# Mutations in a nanobody directed at 5-formyltetrahydrofolate cyclo-ligase

The nanobody covers a surface of 5-formyltetrahydrofolate cyclo-ligase, from an Actinomycetes bacterium, that comprises one face of the N-terminal helix and several neighboring loops and short strand segments. Polar and charged groups lie there beside methionine, isoleucine and tyrosine side chains. All structures and effects described here come from computational prediction, and none has been measured in the laboratory.

Target sequence: MVSRSKDTVRQQSIEARSARETSEIIAAGNAIAAHDWNMLCPGKLVTCFVAMATEPPTSQLRDQLRALGKSVALPVMQAGNTLAWGYDDDSLTQNSYGILEPNISKIDLNSASAIIIPALRVGLDGTRLGRGAGYYDRALAKLSPHSQGGPLRICLVFDDDVDDSVPSESHDAPIDVIVTPTKVTWVTT

Starting nanobody: QVQLQESGGGLVQAGGSLRLSCAASGNIFKDSTLGWYRQAPGKERELVAGIFPFGVTNYADSVKGRFTISRDNAKNTVYLQMNSLKPEDTAVYYCAVSYIPYGLSEESFKYWGQGTQVTVSS

The predicted pose of the binder on its target:
């Protein structure tokens, strides 16, 4: 029952994203980068990701974060749907899926100012729904909550991807901030 | 609900060619991994070919060099060009879609076609 509801929401989200015009996708990435990221992420280390074609683009955001003097970490897929991390620099290469990845580095994610997370949809209650592989759920499970000194958990989505709540697993780590092209929303619990 | 429909199967002599097509009823192929699986009588279903969102392909060793997977996201269609067919290629062929853009595990494929029979006579 619940997993069928998750699959329906995923399908609807994927169809909606696939229908979005390229110019709108580009504008969304620019608008996301234009938020006050130094206020959101005051520390020197921030994670991000390389966006898929239908995700909010991150190239301008990653440039902005580096221009603010931050080190940007990017995920590297590992066995067991886990993530290692490396720095966003000129050394990115395509993995066996065609996705750009950095060389792996020793990075203390608990000391990061923020971890910027992709999702298909997010809830105002801090829930999020991804494509179903569980990479970020496993990564977040290893980290302290922001209230206990861990990184701020920031999710990037389009404006239309925000609901009151989304189907989630009972073990899923909640997010702290929702960033869309037009809004920065702090999750209240 | 989105449905997948294969076409292009049939009977062919060894050494011949077939082109399979699979069309989706909705726009779900962008950023998805697409695959062709096959199942011969008495055998487990096996991955034949996969194609990732950025165009990187993966093939079973038994078909490498003979089969080519391709995608047309505008037509919401995935293809399998099968050349130099052998009797051991005889199977039901299924197209499948995974919303996970970086994995070929069978469990990640949530959407499956009904299958199309390919029979290769000696």
């Amino acid at each position: 029952m619940v997993s069928r509801s998750k699959d329906t929401v995923r399908q609807q989200s994927i169809e909606a994203r696939s229908a979005r015009e390229t110019s709108e996708i580009i504008a969304a990435g620019n608008a996301i980068a234009a938020h006050d990221w130094n206020m959101l992420c005051p520390g020197k280390l921030v994670t991000c990701f390389v966006a898929m074609a239908t995700e909010p683009p991150t190239s301008q955001l990653r440039d902005q974060l580096r221009a603010l003097g931050k080190s940007v970490a990017l995920p590297v897929m590992q066995a067991g749907n886990t993530l290692a991390w490396g720095y966003d620099d000129d050394s990115l290469t395509q993995n066996s899926y065609g996705i750009l990845e950095p060389n792996i580095s020793k990075i203390d994610l608990n000391s990061a100012s923020a971890i910027i997370i992709p999702a298909l949809r997010v809830g105002l209650d801090g829930t999020r729904l991804g494509r179903g592989a569980g990479y970020y759920d496993r990564a977040l499970a290893k980290l302290s909550p922001h209230s206990q000194g861990g990184p701020l958990r920031i999710c990037l989505v389009f404006d239309d991807d925000v609901d009151d709540s989304v189907p989630s697993e009972s073990h899923d780590a909640p997010i702290d901030v929702i960033v869309t092209p037009t809004k920065v929303t702090w999750v209240t619990t | 609900q989105v449905q997948l429909q294969e076409s292009g199967g049939g009977l062919v002599q060894a050494g011949g060619s077939l082109r399979l097509s699979c069309a989706a009823s909705g726009n779900i192929f962008k950023d998805s991994t697409l695959g062709w699986y096959r199942q011969a009588p008495g055998k487990e279903r096996e991955l034949v070919a996969g194609i990732f969102p950025f165009g990187v392909t993966n093939y079973a060793d038994s078909v490498k060099g003979r089969f080519t997977i391709s995608r047309d996201n505008a037509k919401n269609t995935v293809y399998l060009q099968m050349n130099s067919l052998k009797p051991e290629d005889t199977a039901v062929y299924y197209c499948a879609v995974s919303y996970i853009p970086y994995g070929l595990s069978e469990e990640s494929f949530k959407y499956w076609g009904q299958g199309t029979q390919v029979t290769v006579s000696s």

Numbering runs sequentially along each chain and follows no antibody scheme. All mutations are in the nanobody. Each trial is built on and compared with the reference, the best design up to that point, which is initially the starting nanobody.

## Trial 1: P101L

Pro101 in CDR3 rests against target Met52. With leucine in its place, predicted binding is reduced. Leu101 still meets Met52, and the backbone of binder Asp31 gains a hydrogen bond to target Arg131, so the contacts do not explain the loss. Proline may help hold the loop in shape.

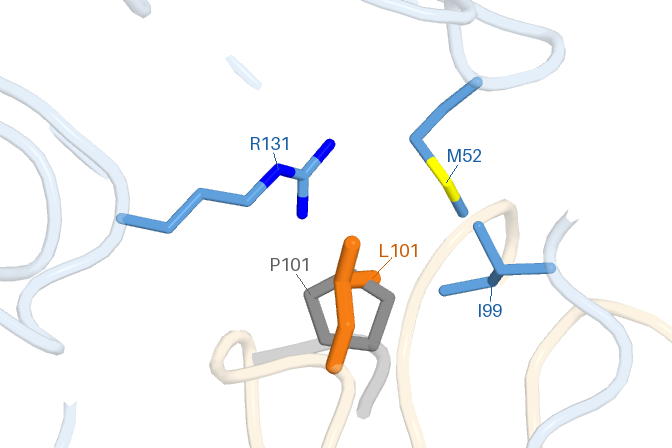
P101L is shown with target Met52, Ile99 and Arg131 (old side chain gray, new side chain orange, target residues blue). Only one of the repeated predictions is pictured each time, with dashes for its possible hydrogen bonds; the text goes by what most predictions agree on, which may be fewer bonds.

## Trial 2: Y99Q and G103F

In CDR3, Tyr99 lies against target Arg10, Gln11 and Ile14, and its backbone hydrogen-bonds to target Arg131. Gly103 only grazes target Tyr97. Predicted affinity falls sharply for the pair. Gln99 keeps Ile14 and the backbone bond but loses Arg10 and Gln11. Phe103 reaches target Asn81, Ala133 and Tyr135, while binder Tyr102 leaves Tyr135. Poorer coverage of the helix or the loss of a flexible glycine could be responsible.

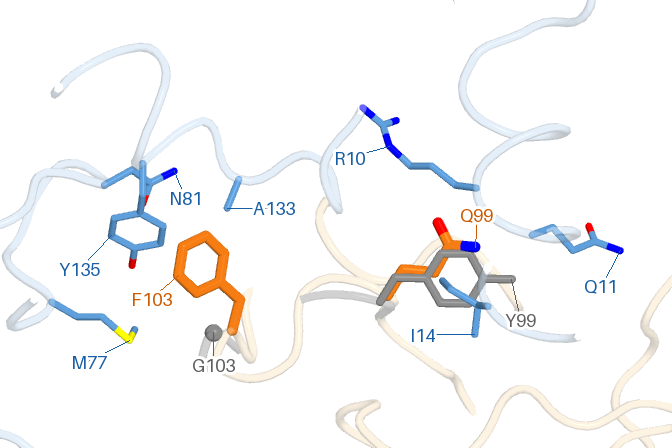
Y99Q and G103F are shown with target Arg10, Gln11, Ile14, Asn81, Ala133 and Tyr135.

## Trial 3: F52Y

Phe52 in CDR2 packs against target Tyr97. Predicted binding is essentially unchanged with tyrosine, and the reference stands. The ring keeps the same partner, and the added hydroxyl appears to contribute little.

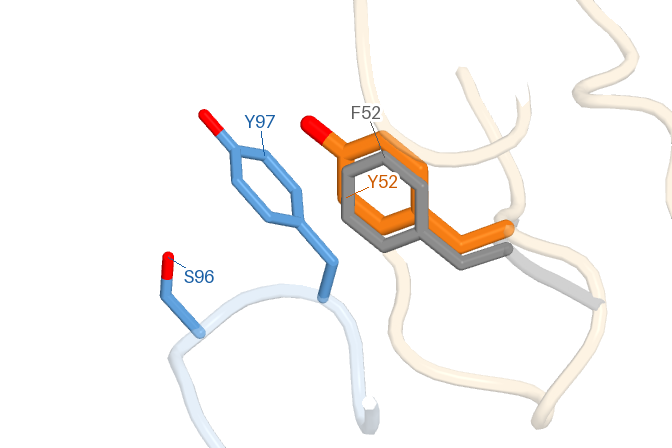
F52Y is shown with target Ser96 and Tyr97.

## Trial 4: P53W and P101D

Pro53 in CDR2 and Pro101 in CDR3 both contact target Met52. Replacing them together is expected to hurt severely. The variant cannot be placed reliably on the target, so its contacts are unknown. A bulky indole and a carboxylate may both be poor neighbors for the methionine, and each loop also loses a conformational restraint.

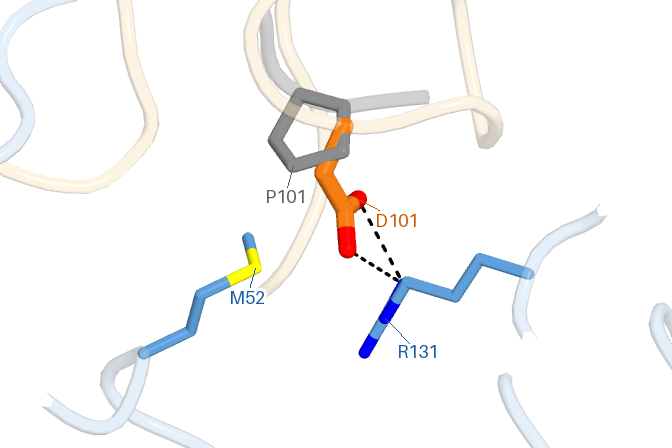
P101D is shown with target Met52 and Arg131.

## Trial 5: N27S and D31H

In CDR1, Asn27 touches target Ser18. Asp31 sits against target Met52, Ala53 and Thr54, hydrogen-bonding to the backbone of Ala53 and Thr54 and to the Thr54 side chain. Predicted binding is greatly reduced, and no dependable binding geometry emerges. Histidine is unlikely to reproduce the way a compact carboxylate accepts hydrogen bonds from a loop, although the change at position 27 may contribute.

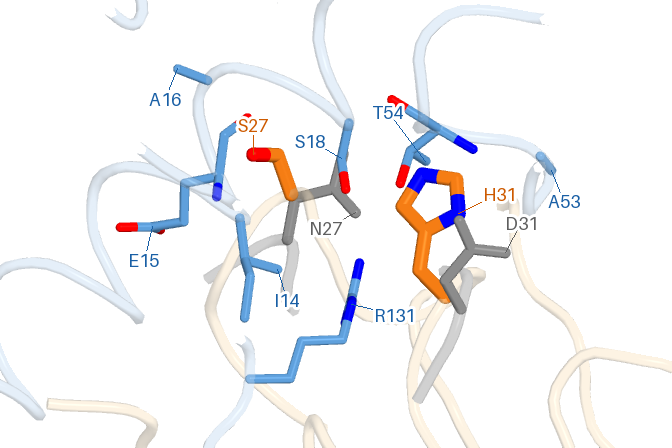
D31H and N27S, laid onto the reference pose, are shown with target Ile14, Glu15, Ser18, Ala53, Thr54 and Arg131.

## Trial 6: F54H and Y111A

Phe54 in CDR2 covers target Met52, Gly98 and Ile99, whereas Tyr111 in CDR3 only brushes target Asp7 and Gln11. Predicted affinity stays about level, and neither mutation is kept. His54 retains only Gly98, and Ala111 has no persistent partner. Elsewhere, hydrogen bonds appear from binder Asn27, Asp31 and Tyr99 to target Ser18, Arg131 and Gln11, respectively. These may offset the lost packing, or the two original rings may simply be dispensable.

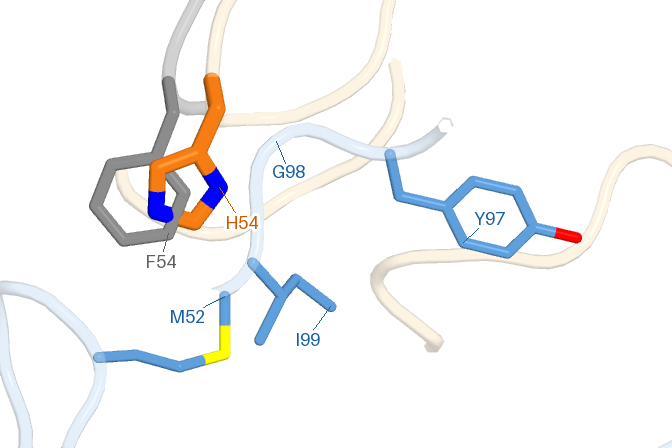
F54H is shown with target Met52, Tyr97, Gly98 and Ile99.

## Trial 7: I28K and Y99E

Both original residues face the target helix, with Ile28 of CDR1 at Glu15 and Tyr99 at Arg10, Gln11 and Ile14. The result is a steep fall in predicted affinity, with the nanobody's placement left uncertain. Lysine near Glu15 and glutamate near Arg10 look complementary in charge, but such pairing may not repay the loss of nonpolar packing and the cost of shedding water.

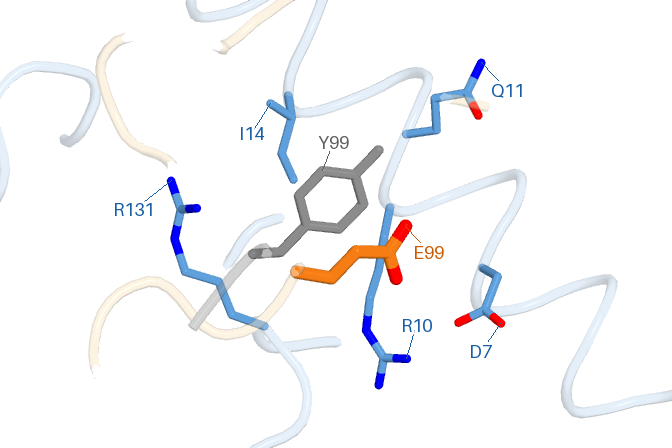
Y99E, laid onto the reference pose, is shown with target Asp7, Arg10, Gln11, Ile14 and Arg131.

## Trial 8: F52R and Y99H

These mutations replace the ring that meets target Tyr97 and the ring that spans target Arg10, Gln11 and Ile14. Together they are expected to hurt substantially. Arg52 still contacts Tyr97. His99, like Gln99 earlier, keeps Ile14 and the backbone bond to Arg131 while losing Arg10 and Gln11. The repetition suggests that a polar residue at position 99 covers the helix poorly, though Arg52 may share the blame.

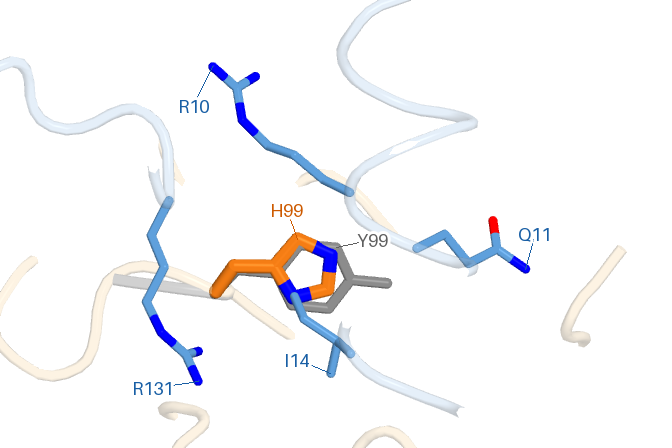
Y99H is shown with target Arg10, Gln11, Ile14 and Arg131.

## Trial 9: F54L and Y99W

Phe54 lies on target Met52, Gly98 and Ile99, and binder Tyr99 on the helix at Arg10, Gln11 and Ile14. Predicted binding is improved, and this variant becomes the reference. Leu54 gives up Met52 but holds the other partners. Trp99 preserves the tyrosine's contacts and extends to target Asp7. Target Arg131 gains packing from binder Pro101 and a hydrogen bond from the Asp31 backbone, while binder Tyr102 parts from target Tyr135. More nonpolar surface against the helix is a plausible cause, but neither mutation is tested alone.

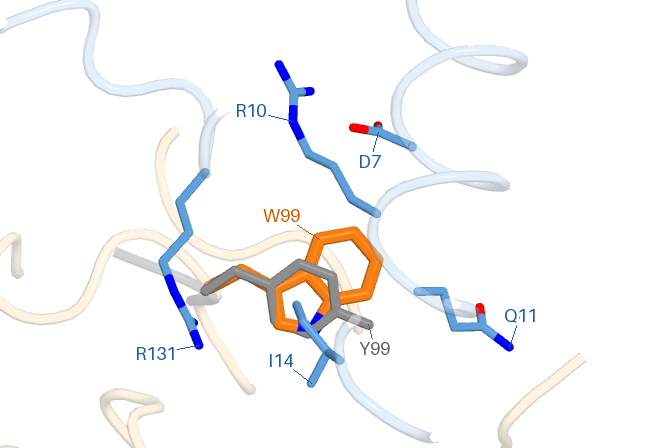
Y99W is shown with target Asp7, Arg10, Gln11, Ile14 and Arg131.

## Trial 10: D31Y and L54M

Asp31 supplies the hydrogen bonds to target Ala53 and Thr54, and Leu54 contacts target Gly98 and Ile99. Predicted affinity falls a long way, and the modelled complex is too uncertain to assign contacts. Methionine is a conservative substitute for leucine, so the likelier cause is a large ring displacing the carboxylate at position 31.

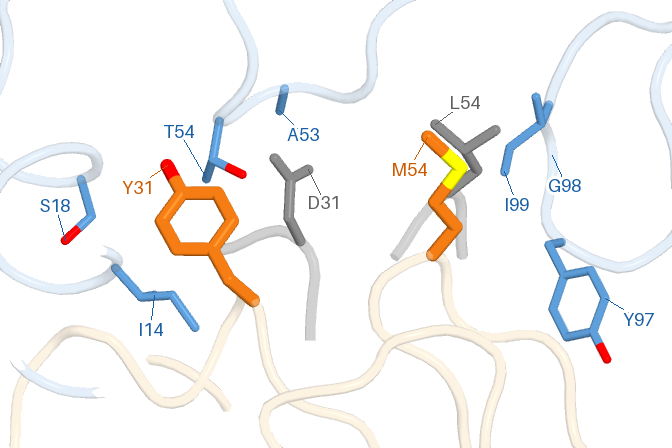
D31Y and L54M are shown with target Ile14, Ser18, Ala53, Thr54, Tyr97, Gly98 and Ile99.

## Trial 11: N27T and Y102F

In the current reference, Asn27 touches target Ser18 and hydrogen-bonds to its backbone. Tyr102 in CDR3 sits among target Met52, Met77, Tyr97 and Ile99. This combination is expected to hurt. Thr27 loses the hydrogen bond and only skims target Glu15 and Ser18, while Phe102 keeps all the tyrosine's packing partners. The visible loss is at position 27, but an effect of the missing tyrosine hydroxyl cannot be excluded.

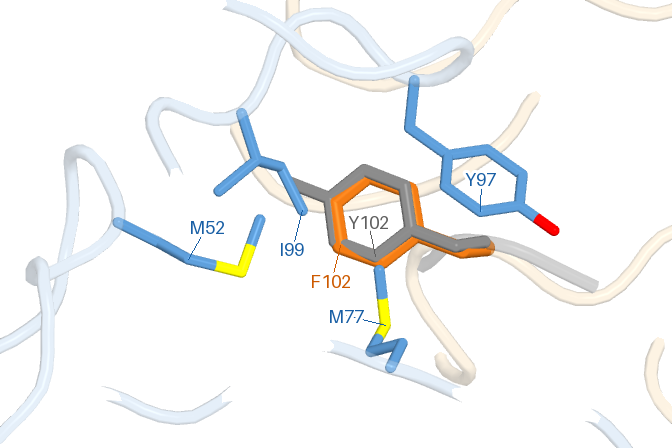
Y102F is shown with target Met52, Met77, Tyr97 and Ile99.

## Trial 12: K30I and Y102V

Lys30 in CDR1 contacts target Ser18 and Thr54 and hydrogen-bonds to the Ser18 backbone. Tyr102 occupies the patch formed by target Met52, Met77, Tyr97 and Ile99. Predicted affinity rises, and both mutations enter the reference. Ile30 keeps only Thr54. Val102 releases Met52 and Ile99, retains Met77 and Tyr97, and picks up target Tyr135. Compact, branched nonpolar side chains may fit these sites more readily, although their separate contributions are unknown.

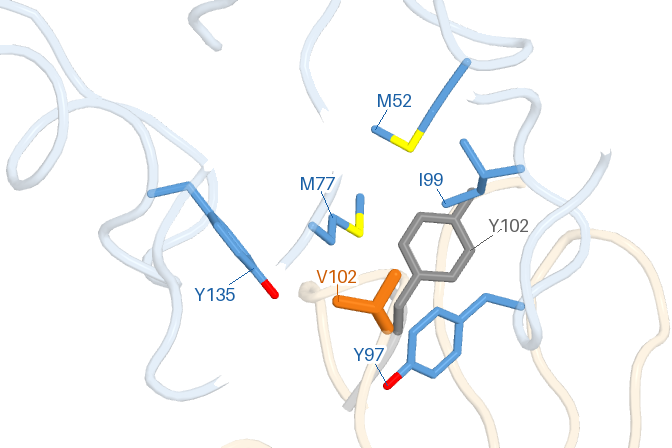
Y102V is shown with target Met52, Met77, Tyr97, Ile99 and Tyr135.

## Trial 13: D31E and I100P

Asp31 engages the target loop from Met52 to Thr54, and Ile100 in CDR3 lies against target Gly132 and Ala133. Predicted binding is strongly reduced, with no trustworthy pose. Glutamate preserves the charge but may overshoot the hydrogen-bond donors. Proline could also distort the backbone beside position 99, which bonds to target Arg131.

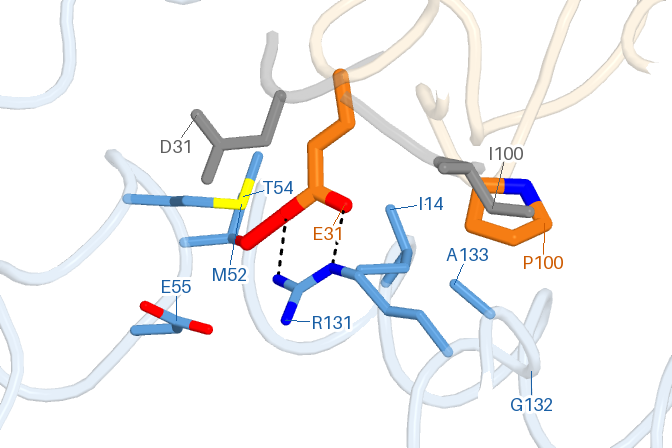
D31E and I100P are shown with target Met52, Thr54, Arg131, Gly132 and Ala133.

## Trial 14: I30G and K110P

Ile30 packs against target Thr54, and Lys110 in CDR3 makes only glancing contact with target Asp7. A large drop in predicted affinity follows. Gly30 loses Thr54 and merely grazes target Ser18, Pro110 has no lasting contact, and binder Val102 separates from target Tyr135. Glycine may loosen CDR1 as well as removing packing, and proline may bend the base of CDR3.

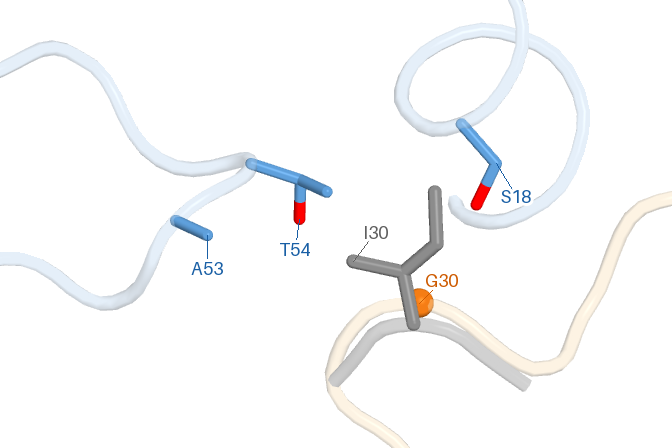
I30G is shown with target Ser18, Ala53 and Thr54.

## Trial 15: D31M and W99R

Asp31 is hydrogen-bonded to target Ala53 and Thr54, while Trp99 covers target Arg10, Gln11 and Ile14. This pair is expected to hurt badly, and it yields no credible arrangement of the complex. Methionine cannot match the carboxylate's hydrogen bonding, and arginine would bring positive charge close to target Arg10 and Arg131. Either might suffice.

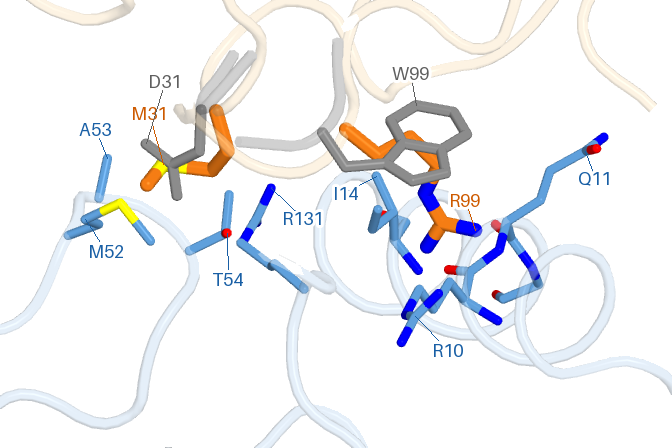
D31M and W99R, laid onto the reference pose, are shown with target Arg10, Gln11, Ile14, Ala53, Thr54 and Arg131.

## Trial 16: I100P and F109Y

Ile100 contacts target Gly132 and Ala133, whereas Phe109, also in CDR3, has no regular partner on the target. Predicted binding is much reduced, and the pose is again unresolved. Since F109Y only adds a hydroxyl outside the direct contacts, the proline shared with trial 13 is the more probable cause. It removes a backbone amide hydrogen and restricts the loop's geometry.

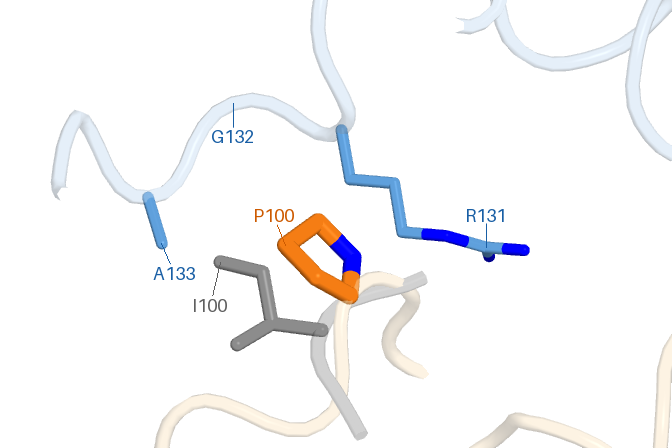
I100P is shown with target Arg131, Gly132 and Ala133.

## Trial 17: W99I

Trp99 lies across target Arg10, Gln11 and Ile14, with its backbone bonded to target Arg131. Isoleucine is expected to help, and it is carried into the reference. Ile99 leaves Gln11, keeps Arg10, Ile14 and the backbone bond, and now also packs against Arg131. Predicted binding improves even though binder Asn27 and Asp31 lose their hydrogen bonds to Ser18 and Arg131, and binder Ile28 leaves target Glu15. This single mutation shows that a ring is unnecessary here. A branched aliphatic group probably nests better between target Ile14 and the nonpolar stems of the arginines.

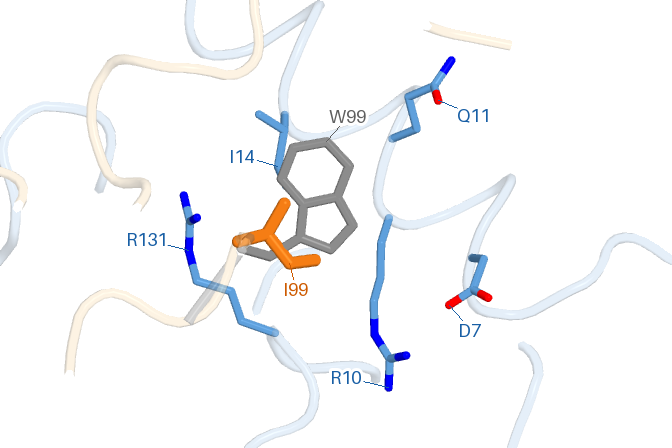
W99I is shown with target Asp7, Arg10, Gln11, Ile14 and Arg131.

## Trial 18: G26F and S32E

In CDR1, Gly26 lightly touches target Glu15, and Ser32 lightly touches target Arg131. Predicted affinity falls, leaving the reference in place. Phe26 packs against target Gln11 and Glu15, and Glu32 forms a salt bridge with Arg131, so the new contacts do not account for the outcome. Strain from replacing glycine or the cost of partly burying a charge may outweigh them.

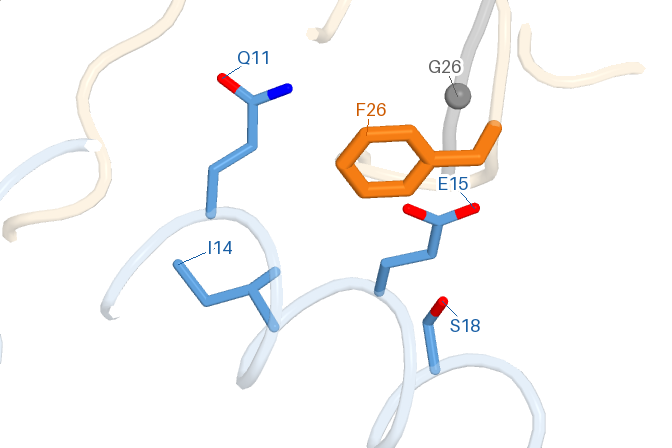
G26F is shown with target Gln11, Ile14, Glu15 and Ser18.

## The final design

The best design overall is the variant from trial 17, which differs from the start by K30I, F54L, Y99I and Y102V. Its predicted binding is greatly improved over the starting nanobody, and its interface is modelled with confidence.

Final nanobody: QVQLQESGGGLVQAGGSLRLSCAASGNIFIDSTLGWYRQAPGKERELVAGIFPLGVTNYADSVKGRFTISRDNAKNTVYLQMNSLKPEDTAVYYCAVSIIPVGLSEESFKYWGQGTQVTVSS

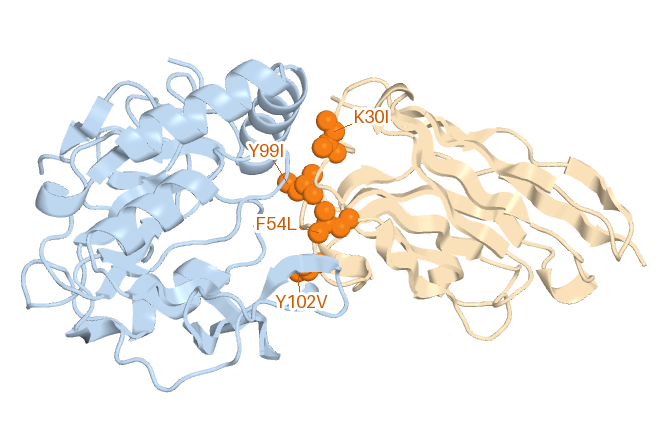
The whole final complex is shown with the target in pale blue, the nanobody in pale orange and the side chains that differ from the start as orange spheres.

## What the target wants from a binder

The predictions favor compact hydrophobic side chains arranged around a few well-placed hydrogen bonds. The clearest preference is at binder position 99, where isoleucine packs among target Arg10, Ile14 and Arg131 while its backbone bonds to Arg131. Every variant with Gln, Glu, His or Arg there fares much worse, though each carries a second mutation.

Binder Asp31 appears to be the polar anchor on target Ala53 and Thr54. No variant lacking it has a reliable pose, even with glutamate, although it is never replaced alone. Binder Ile30 on target Thr54 and Val102 on target Met77, Tyr97 and Tyr135 are favored as a pair. The predictions also support keeping binder Ile100 against target Gly132 and Ala133, Pro101 in CDR3, and probably Pro53 against target Met52. Position 52 accepts either Phe or Tyr against target Tyr97, and position 54 seems tolerant, with leucine in the best design.

The changes to avoid are polar or charged residues at position 99, replacement of Asp31, proline at position 100 and loss of Pro101. The pairing of glycine at position 30 with proline at 110 is also disfavored. Added bulk or an extra salt bridge does not by itself make predicted binding stronger on this surface.